Editing a nanobody against a nuclear transport factor 2 family protein

The target is a nuclear transport factor 2 family protein from Micrococcaceae, possibly a single domain of it. The site spans a helix, nearby loops and adjoining strands. The binder is a 119-residue nanobody, and each chain is numbered sequentially, without an antibody scheme. All structures and binding outcomes here come from computation, not measurement.

Target sequence: MGKRREERCLDDLQRLIAVEEIKKLKSRYFRALDKKDWDAFAANFTEDIIFDFTESDSGEDVDKLVHHVYRVEGAIQAAEWARDALGDAVTSHHGHMPDIDIVDEESATGIWSLNDQIWFPDGIEFRYSKLEGYGHYEEKYKKVNGVWKVSMAKFVRHHAVWTVRPN

Starting binder: EVQLVESGGGLVQPGGSLRLSCAASGFTFDDYSMSWVRQAPGKGLEWVSYILSKTGLTNYADSVKGRFTISRDNSKNTLYLQMNSLRAEDTASYYCAREYYAFGFFDVWGQGTLVTVSS

The two are predicted to dock like this:
């Protein structure tokens, strides 16, 4: 009785609170990403986060396109990659309809429907003006010092629309 | 004219090392992320490694991680690939390629340099 009673099981209210905290976490990191606030972006992740892009190549695969982003490891590395990958493009990332499962007091999973829009500036050597992406994220969360953070994120792209610049 | 020219390929025994170079001309090298991509005989293209333009962040395919090292010297407009502990499955033509954003859209490629790993 006593030893097993010391291991806390989450009640329904604690689970709902954790779900809302994780929704706010996702909102913060998409907002940081779109604002290009890379310190704030990285702060939403565990130090050893793994970003898995092995299923993100369902977008445009015409001609000699070679997808090269398979995995990015580390919060700092993820921010550096995102900064370099997005450059001066304007972005809007939207997560929807999360299916969040609280596994225990300090761990959870989530699946988010996703769409994003990326606008590329004029006057550069990049043939597209816009990307509209559709897919979902499969994520893991961990509570670190009382704060929920993303510990793994897998992006699965279902569809992408690339708008070509006029000649 | 924008050009990329690879060199340093050749025949090497398993466990050996080679260093590939890619000389860039006709563009602002510093502005572009660079990759090595390889093609084994009769196979498709396989991305090997990148080095990003702004941060210098590197990444590698799992098949070469720990054995290959990408680097660049912007003052010489040159990209490098140090290949150690070579295996038979590393036999391929190796290409360097540039991209403006790191999405895998390579608009300029070199002609390739052949690496053969054989005993």
């Amino acid at each position: 009785m006593g030893k097993r009673r010391e291991e806390r099981c989450l009640d329904d209210l604690q689970r709902l609170i954790a779900v809302e905290e994780i929704k706010k976490l996702k909102s913060r990191y998409f907002r940081a990403l779109d604002k290009k606030d890379w310190d704030a972006f990285a702060a939403n992740f565990t130090e050893d986060i793994i970003f898995d892009f092995t299923e993100s190549d369902s977008g445009e695969d015409v001609d000699k396109l070679v997808h090269h982003v398979y995995r990015v490891e580390g919060a700092i590395q993820a921010a550096e990659w995102a900064r370099d990958a997005l450059g001066d493009a304007v972005t809007s990332h939207h997560g929807h309809m999360p299916d969040i499962d609280i596994v225990d007091e300090e761990s959870a999973t989530g699946i988010w429907s996703l769409n994003d829009q990326i606008w590329f500036p004029d006057g550069i050597e990049f043939r597209y003006s816009k990307l509209e992406g559709y897919g979902h994220y499969e994520e893991k969360y961990k509570k670190v010092n009382g704060v929920w953070k993303v510990s793994m994120a897998k992006f699965v792209r279902h569809h992408a629309v690339w708008t070509v610049r006029p000649n | 004219e924008v050009q990329l020219v690879e060199s340093g390929g050749g025949l090497v025994q398993p466990g050996g090392s080679l260093r590939l170079s890619c000389a860039a001309s006709g563009f602002t090298f510093d502005d572009y992320s660079m990759s090595w991509v390889r093609q084994a005989p009769g196979k498709g293209l396989e991305w090997v490694s990148y080095i990003l333009s702004k941060t210098g962040l590197t990444n590698y395919a799992d098949s070469v991680k720990g054995r290959f090292t990408i680097s660049r010297d912007n003052s010489k407009n040159t990209l490098y690939l140090q290949m150690n502990s070579l295996r038979a499955e590393d036999t391929a033509s190796y290409y360097c390629a540039r991209e403006y954003y790191a999405f895998g859209f390579f608009d300029v490629w070199g002609q390739g340099t052949l690496v053969t790993v054989s005993s």

Initially, the binder's CDR2 loop lies against the target helix around Trp81 and Asp84. CDR3 reaches target Ala85, Asp88, Phe120 and Phe126, and joins the framework in contacting the target loop around His68. Each variant is compared with the parent sequence, the best design so far, and its edits are kept only if it improves on that parent.

Does F105V undermine what the parent sequence already does well?

Result: No, it is predicted to keep pace. In CDR3, Phe105 touches target Phe126, Tyr128 and Trp162. Valine loses only Tyr128, which suggests that a smaller hydrophobic group is enough here. The parent stays.

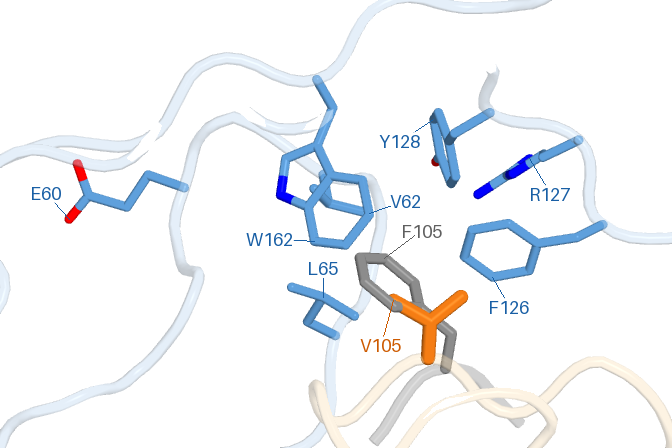
F105V near target Phe126, Tyr128 and Trp162, with the old side chain gray, the new one orange and target residues blue. Here and below, any dashes link polar atoms that lie close in one sampled model; a bond that most other predictions lack is treated as absent in the text.

Might L52W with S53A make this a weaker binder?

Result: Yes, a weaker one in the prediction. In CDR2, Leu52 rests against target Trp81 and Asp84, while tryptophan keeps only Asp84. Alanine has no hydroxyl to continue Ser53's hydrogen bond to target Asp84. Either loss could be responsible.

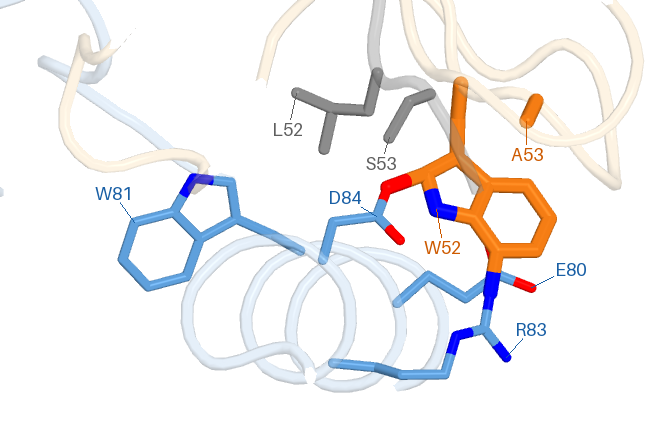
L52W and S53A with target Glu80, Trp81, Arg83 and Asp84.

Is the F103L variant worse at binding than the parent sequence?

Result: No, it is computed to be equivalent. Phe103 in CDR3 contacts target Ile118 and Phe120. Leucine keeps Phe120 and trades Ile118 for Ala85, while binder Ser53 loses its bond to target Asp84. The aromatic ring appears dispensable, but the edit is not kept.

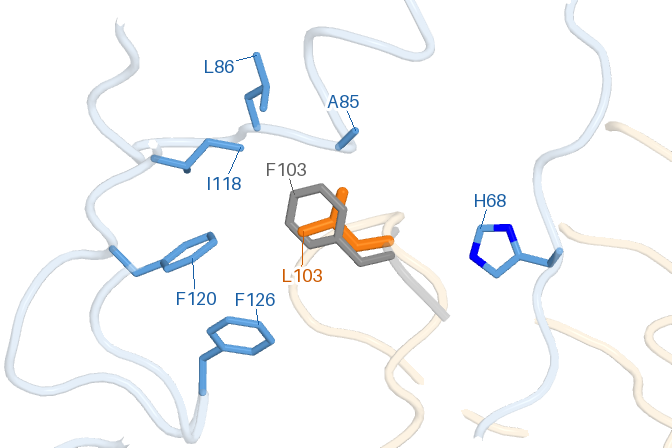
F103L near target Ala85, Ile118 and Phe120.

Does L52A with F106L clear the bar set by the parent sequence?

Result: No, its predicted binding falls short. Alanine at binder position 52 no longer reaches target Trp81. In CDR3, leucine gives up Phe106's contacts with target Val66 and His68 and merely brushes Leu65. Both edits remove hydrophobic surface, and their costs cannot be separated here.

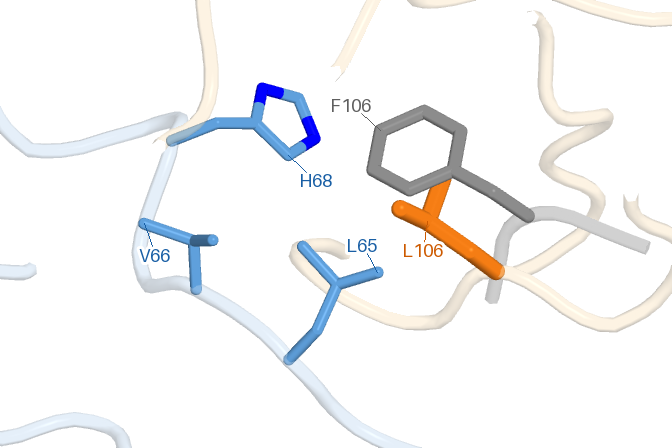
F106L beside target Leu65, Val66 and His68.

Would the F106K variant bind more tightly or more loosely than the parent sequence?

Result: More loosely, as modelled. Where phenylalanine lies against target Val66 and His68, lysine only skims the loop from Leu65 to His68. Contacts shuffle elsewhere in CDR3, and binder Tyr101 loses its hydrogen bond to target Asp88. Since leucine also loses contact here, a broad ring probably suits this loop.

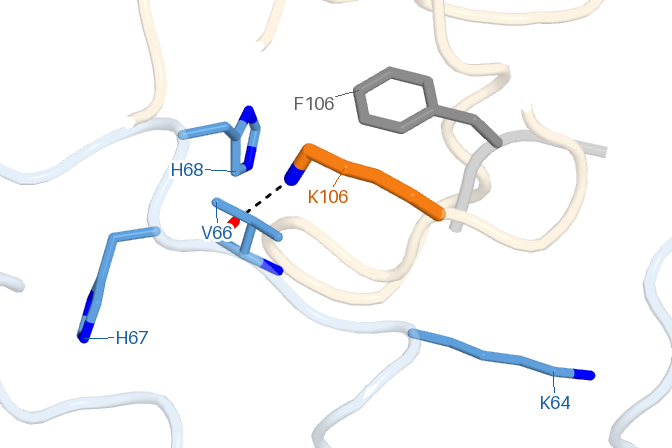
F106K beside target Lys64, Val66, His67 and His68.

Does Y32F with L52I affect how the binder binds?

Result: It seems to, as predicted binding weakens. Removing the hydroxyl of Tyr32 in CDR1 removes a hydrogen bond to target Glu125. Isoleucine keeps Leu52's contacts with target Trp81 and Asp84, though it branches closer to the backbone. The lost bond is the visible change, but neither edit is isolated.

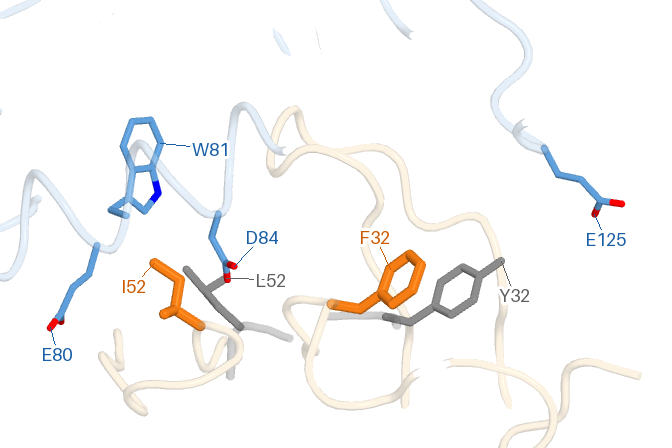
L52I and Y32F with target Trp81, Asp84 and Glu125.

Does L52Q with Y101W undermine what the parent sequence does well?

Result: Yes, severely, in the prediction. Tyr101 in CDR3 nestles among target Ala85, Leu86, Phe120, Ile124 and Phe126 and hydrogen-bonds to Asp88. Tryptophan is bulkier and lacks the hydroxyl, while glutamine puts a polar group where Leu52 meets target Trp81. The variant cannot be placed reliably on the target, so these remain only possible explanations.

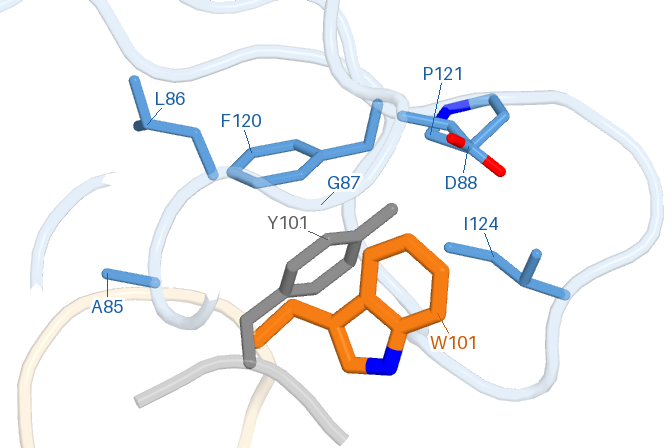
Y101W near target Ala85, Leu86, Asp88, Phe120 and Ile124.

Might Y101K make this a weaker binder?

Result: Yes, it is expected to be weaker. Lysine could in principle pair with target Asp88, but it only grazes Ala85, Leu86 and Gly87. The tyrosine's hydrophobic contacts and hydrogen bond are gone, and the binder shifts position. A flexible, charged chain seems a poor substitute in this largely nonpolar pocket.

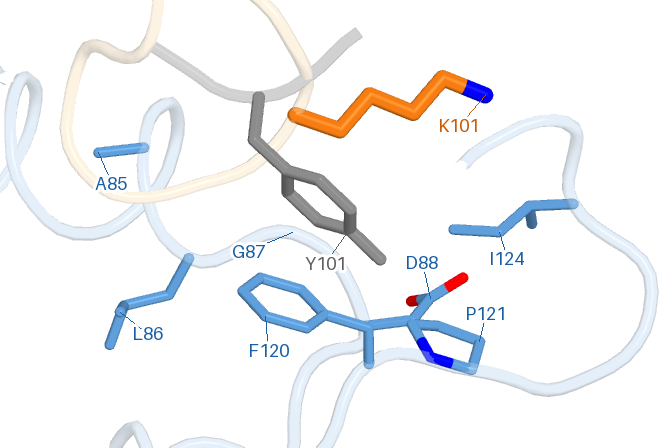
Y101K near target Ala85, Leu86, Gly87 and Asp88.

Is the Y101R variant worse at binding than the parent sequence?

Result: Yes, it is predicted to be worse. Arginine lies along target Asp84, Ala85 and Gly87, abandoning Phe120, Ile124 and Phe126 and making no salt bridge to Asp88. New contacts from binder Glu99 and Tyr100 do not compensate. The pocket appears to favor tyrosine's particular combination of ring and hydroxyl.

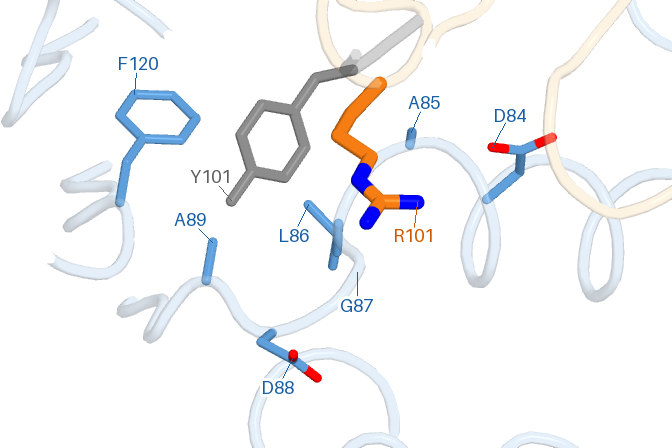
Y101R near target Asp84, Ala85, Gly87, Asp88 and Phe120.

Does L57P with G104N at least match the parent sequence?

Result: No, it falls short in the model. Proline in CDR2 loses Leu57's contacts with target Gln77, Glu80 and Trp81. Asparagine in CDR3 touches target His67 and Tyr70 but drops Gly104's backbone hydrogen bond to His68. Both edits also restrict the backbone, so either could be at fault.

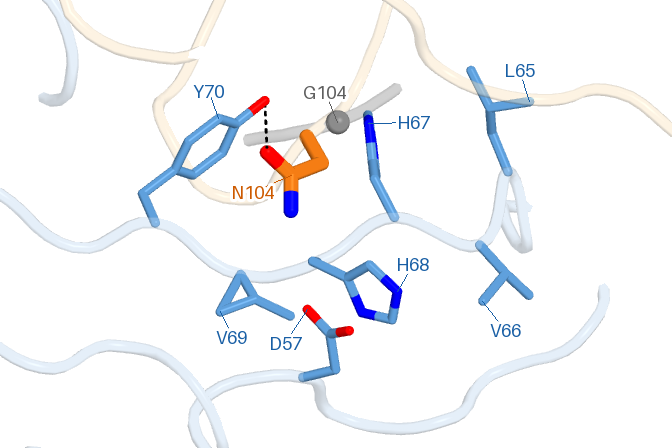
G104N beside target His67, His68 and Tyr70.

Would the Y100R variant bind more tightly or more loosely than the parent sequence?

Result: More tightly, by prediction. Tyr100 in CDR3 leans on target Ile124, whereas arginine forms a salt bridge with Asp88. Binder Ser53 also gains a hydrogen bond to target Arg83, although binder Lys54 now sits near that same positive charge. The salt bridge plausibly explains the gain, and it comes without displacing Tyr101. Y100R enters the parent sequence.

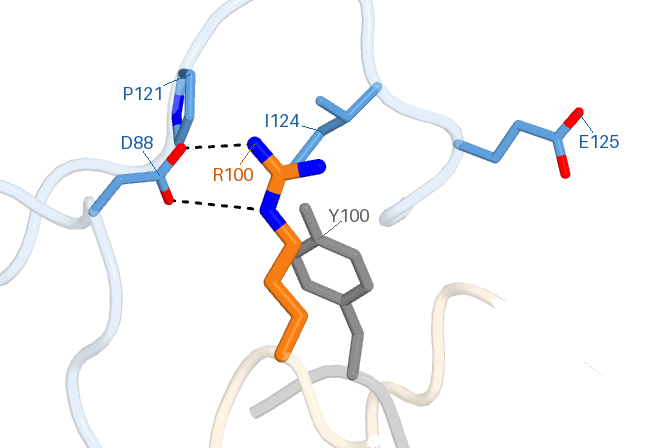
Y100R near target Asp88, Pro121, Ile124 and Glu125.

Does K54R with N59T affect how the binder binds?

Result: It seems to, as predicted binding improves. In CDR2, arginine repeats what Lys54 does in the current parent, touching target Glu80, bonding to it through the backbone and remaining near Arg83. Threonine exchanges Asn59's hydrogen bond to the target His68 backbone for contact with Val69, which may suit its methyl group. Binder Glu99 also gains contact with target His67. Both edits are carried forward, and neither can be credited alone.

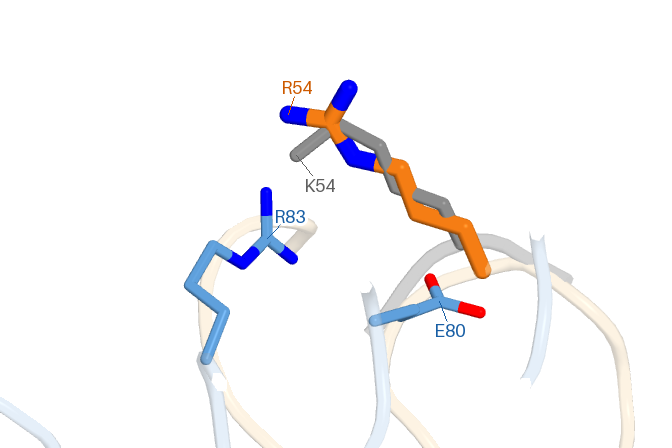
K54R beside target Glu80 and Arg83.

Does T59H with G104M undermine what the parent sequence does well?

Result: Yes, the prediction says it does. Histidine gives up Thr59's contact with target Val69, instead touching His67 and bonding to the His68 backbone. Gly104 only brushes target Leu65 and Val66, while methionine reaches Trp162. Meanwhile binder Tyr50 loses target Trp81, and binder Phe103 moves from target Ile118 and Phe120 to His67 and Val69. The larger side chains may disturb their neighbors.

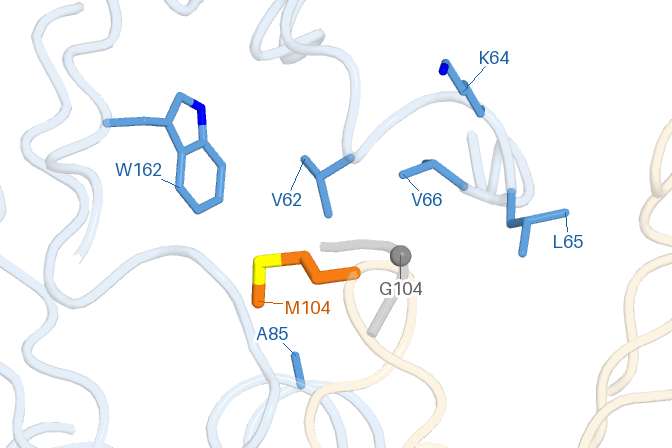
G104M near target Leu65, Val66 and Trp162.

Might L52A on its own make this a weaker binder?

Result: Yes, much weaker, as computed. Leu52 now spans target Gln77, Glu80, Trp81 and Asp84, and alanine retains only Asp84. The binder repositions, and its Ser33 loses hold of target Asp84. This isolated edit suggests that leucine seats CDR2 on the helix, consistent with the decline of every paired variant that replaces it.

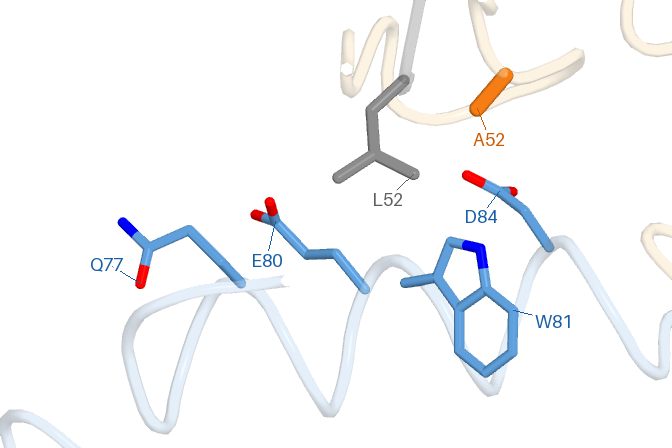
L52A against target Gln77, Glu80, Trp81 and Asp84.

Is the variant with S53K and L57Y worse at binding than the parent sequence?

Result: Yes, far worse in the prediction. Ser53 hydrogen-bonds to target Glu80, Arg83 and Asp84, and lysine replaces this network with a salt bridge to Asp84. Tyrosine keeps Leu57's contact with target Gln77 but loses Val69. The binding position changes, perhaps because one or both side chains are too large.

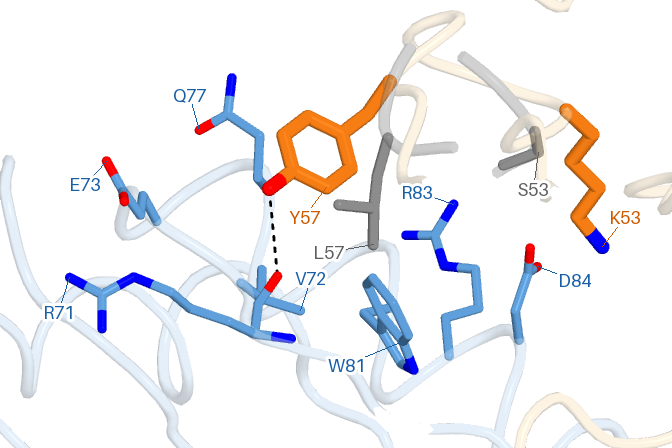
L57Y and S53K with target Val72, Gln77, Arg83 and Asp84.

Does S33R with L57N clear the bar set by the parent sequence?

Result: Yes, it is predicted to match it. In CDR1, arginine loses Ser33's hydrogen bond to target Asp84 but stretches across Trp81, Asp84 and Ala85. Asparagine at binder position 57 keeps target Gln77 and loses Val69, while binder Asp31 gains a salt bridge to target Arg83. Gains and losses may cancel, and the parent stays.

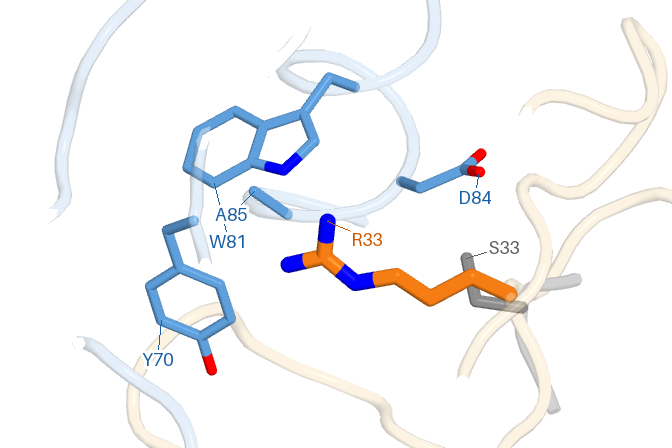
S33R near target Trp81, Asp84 and Ala85.

Would the R100Q variant bind more tightly or more loosely than the parent sequence?

Result: Much more loosely, as modelled. Uncharged glutamine cannot keep the salt bridge to target Asp88 and touches Phe126 instead, and the binder settles differently on the site. Since tyrosine also fares worse than arginine here, the positive charge is probably what matters.

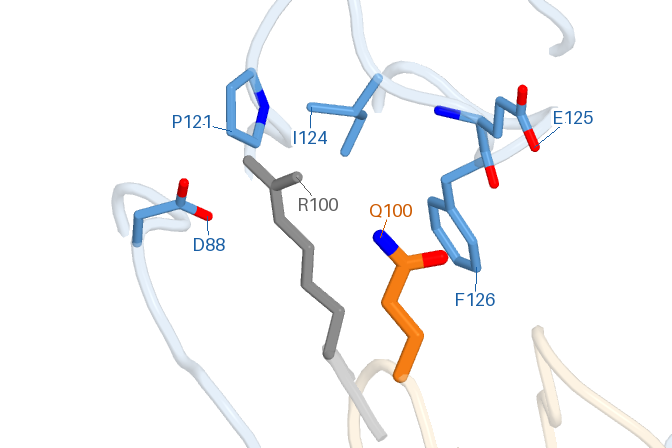
R100Q near target Asp88, Ile124 and Phe126.

Does F103G affect how the binder binds?

Result: It seems to, as predicted binding improves. Glycine surrenders Phe103's contacts with target Ile118, Phe120, Leu131 and Trp162, but forms a backbone-to-backbone hydrogen bond with His67. Binder Ser33 adds a backbone bond to target Asp84, and framework Glu46 meets target Lys64. The earlier tolerance of leucine already suggests that the ring is unnecessary, and glycine's flexibility may let CDR3 fit more closely. The edit is kept.

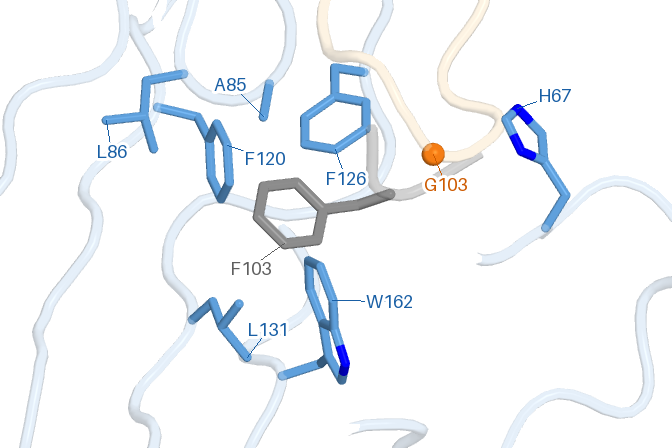
F103G near target His67, Phe120, Leu131 and Trp162.

The best design overall carries K54R, N59T, Y100R and F103G. Its predicted binding is far better than that of the starting binder, and its interface is modelled with confidence.

Final binder: EVQLVESGGGLVQPGGSLRLSCAASGFTFDDYSMSWVRQAPGKGLEWVSYILSRTGLTTYADSVKGRFTISRDNSKNTLYLQMNSLRAEDTASYYCARERYAGGFFDVWGQGTLVTVSS

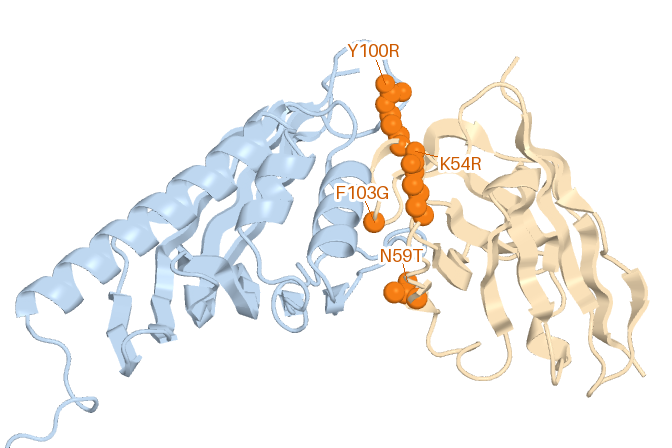
The final complex, with the target pale blue, the binder pale orange and side chains that differ from the start as orange spheres.

Against this target, the predictions favor leucine at binder position 52 to cover the helix around target Trp81, tyrosine at 101 to fill the pocket by target Leu86, Phe120 and Phe126, and arginine at 100 to pair with target Asp88. These have the clearest support from single edits, along with glycine at 103, whose backbone meets target His67, and phenylalanine at 106, beside the same target loop. Binder position 105 tolerated a smaller hydrophobic residue when tested.

Less directly, they favor small hydroxyl-bearing residues at binder positions 53 and 55 to bond with the polar face of the helix, glycine at 104, and Arg54 together with Thr59. They argue against shrinking Leu52, neutralizing Arg100, or putting a positive charge at binder position 101 or 106, and they urge caution with bulky replacements in CDR2. This site appears to reward well-placed hydrogen bonds and a few close-fitting side chains more than added size.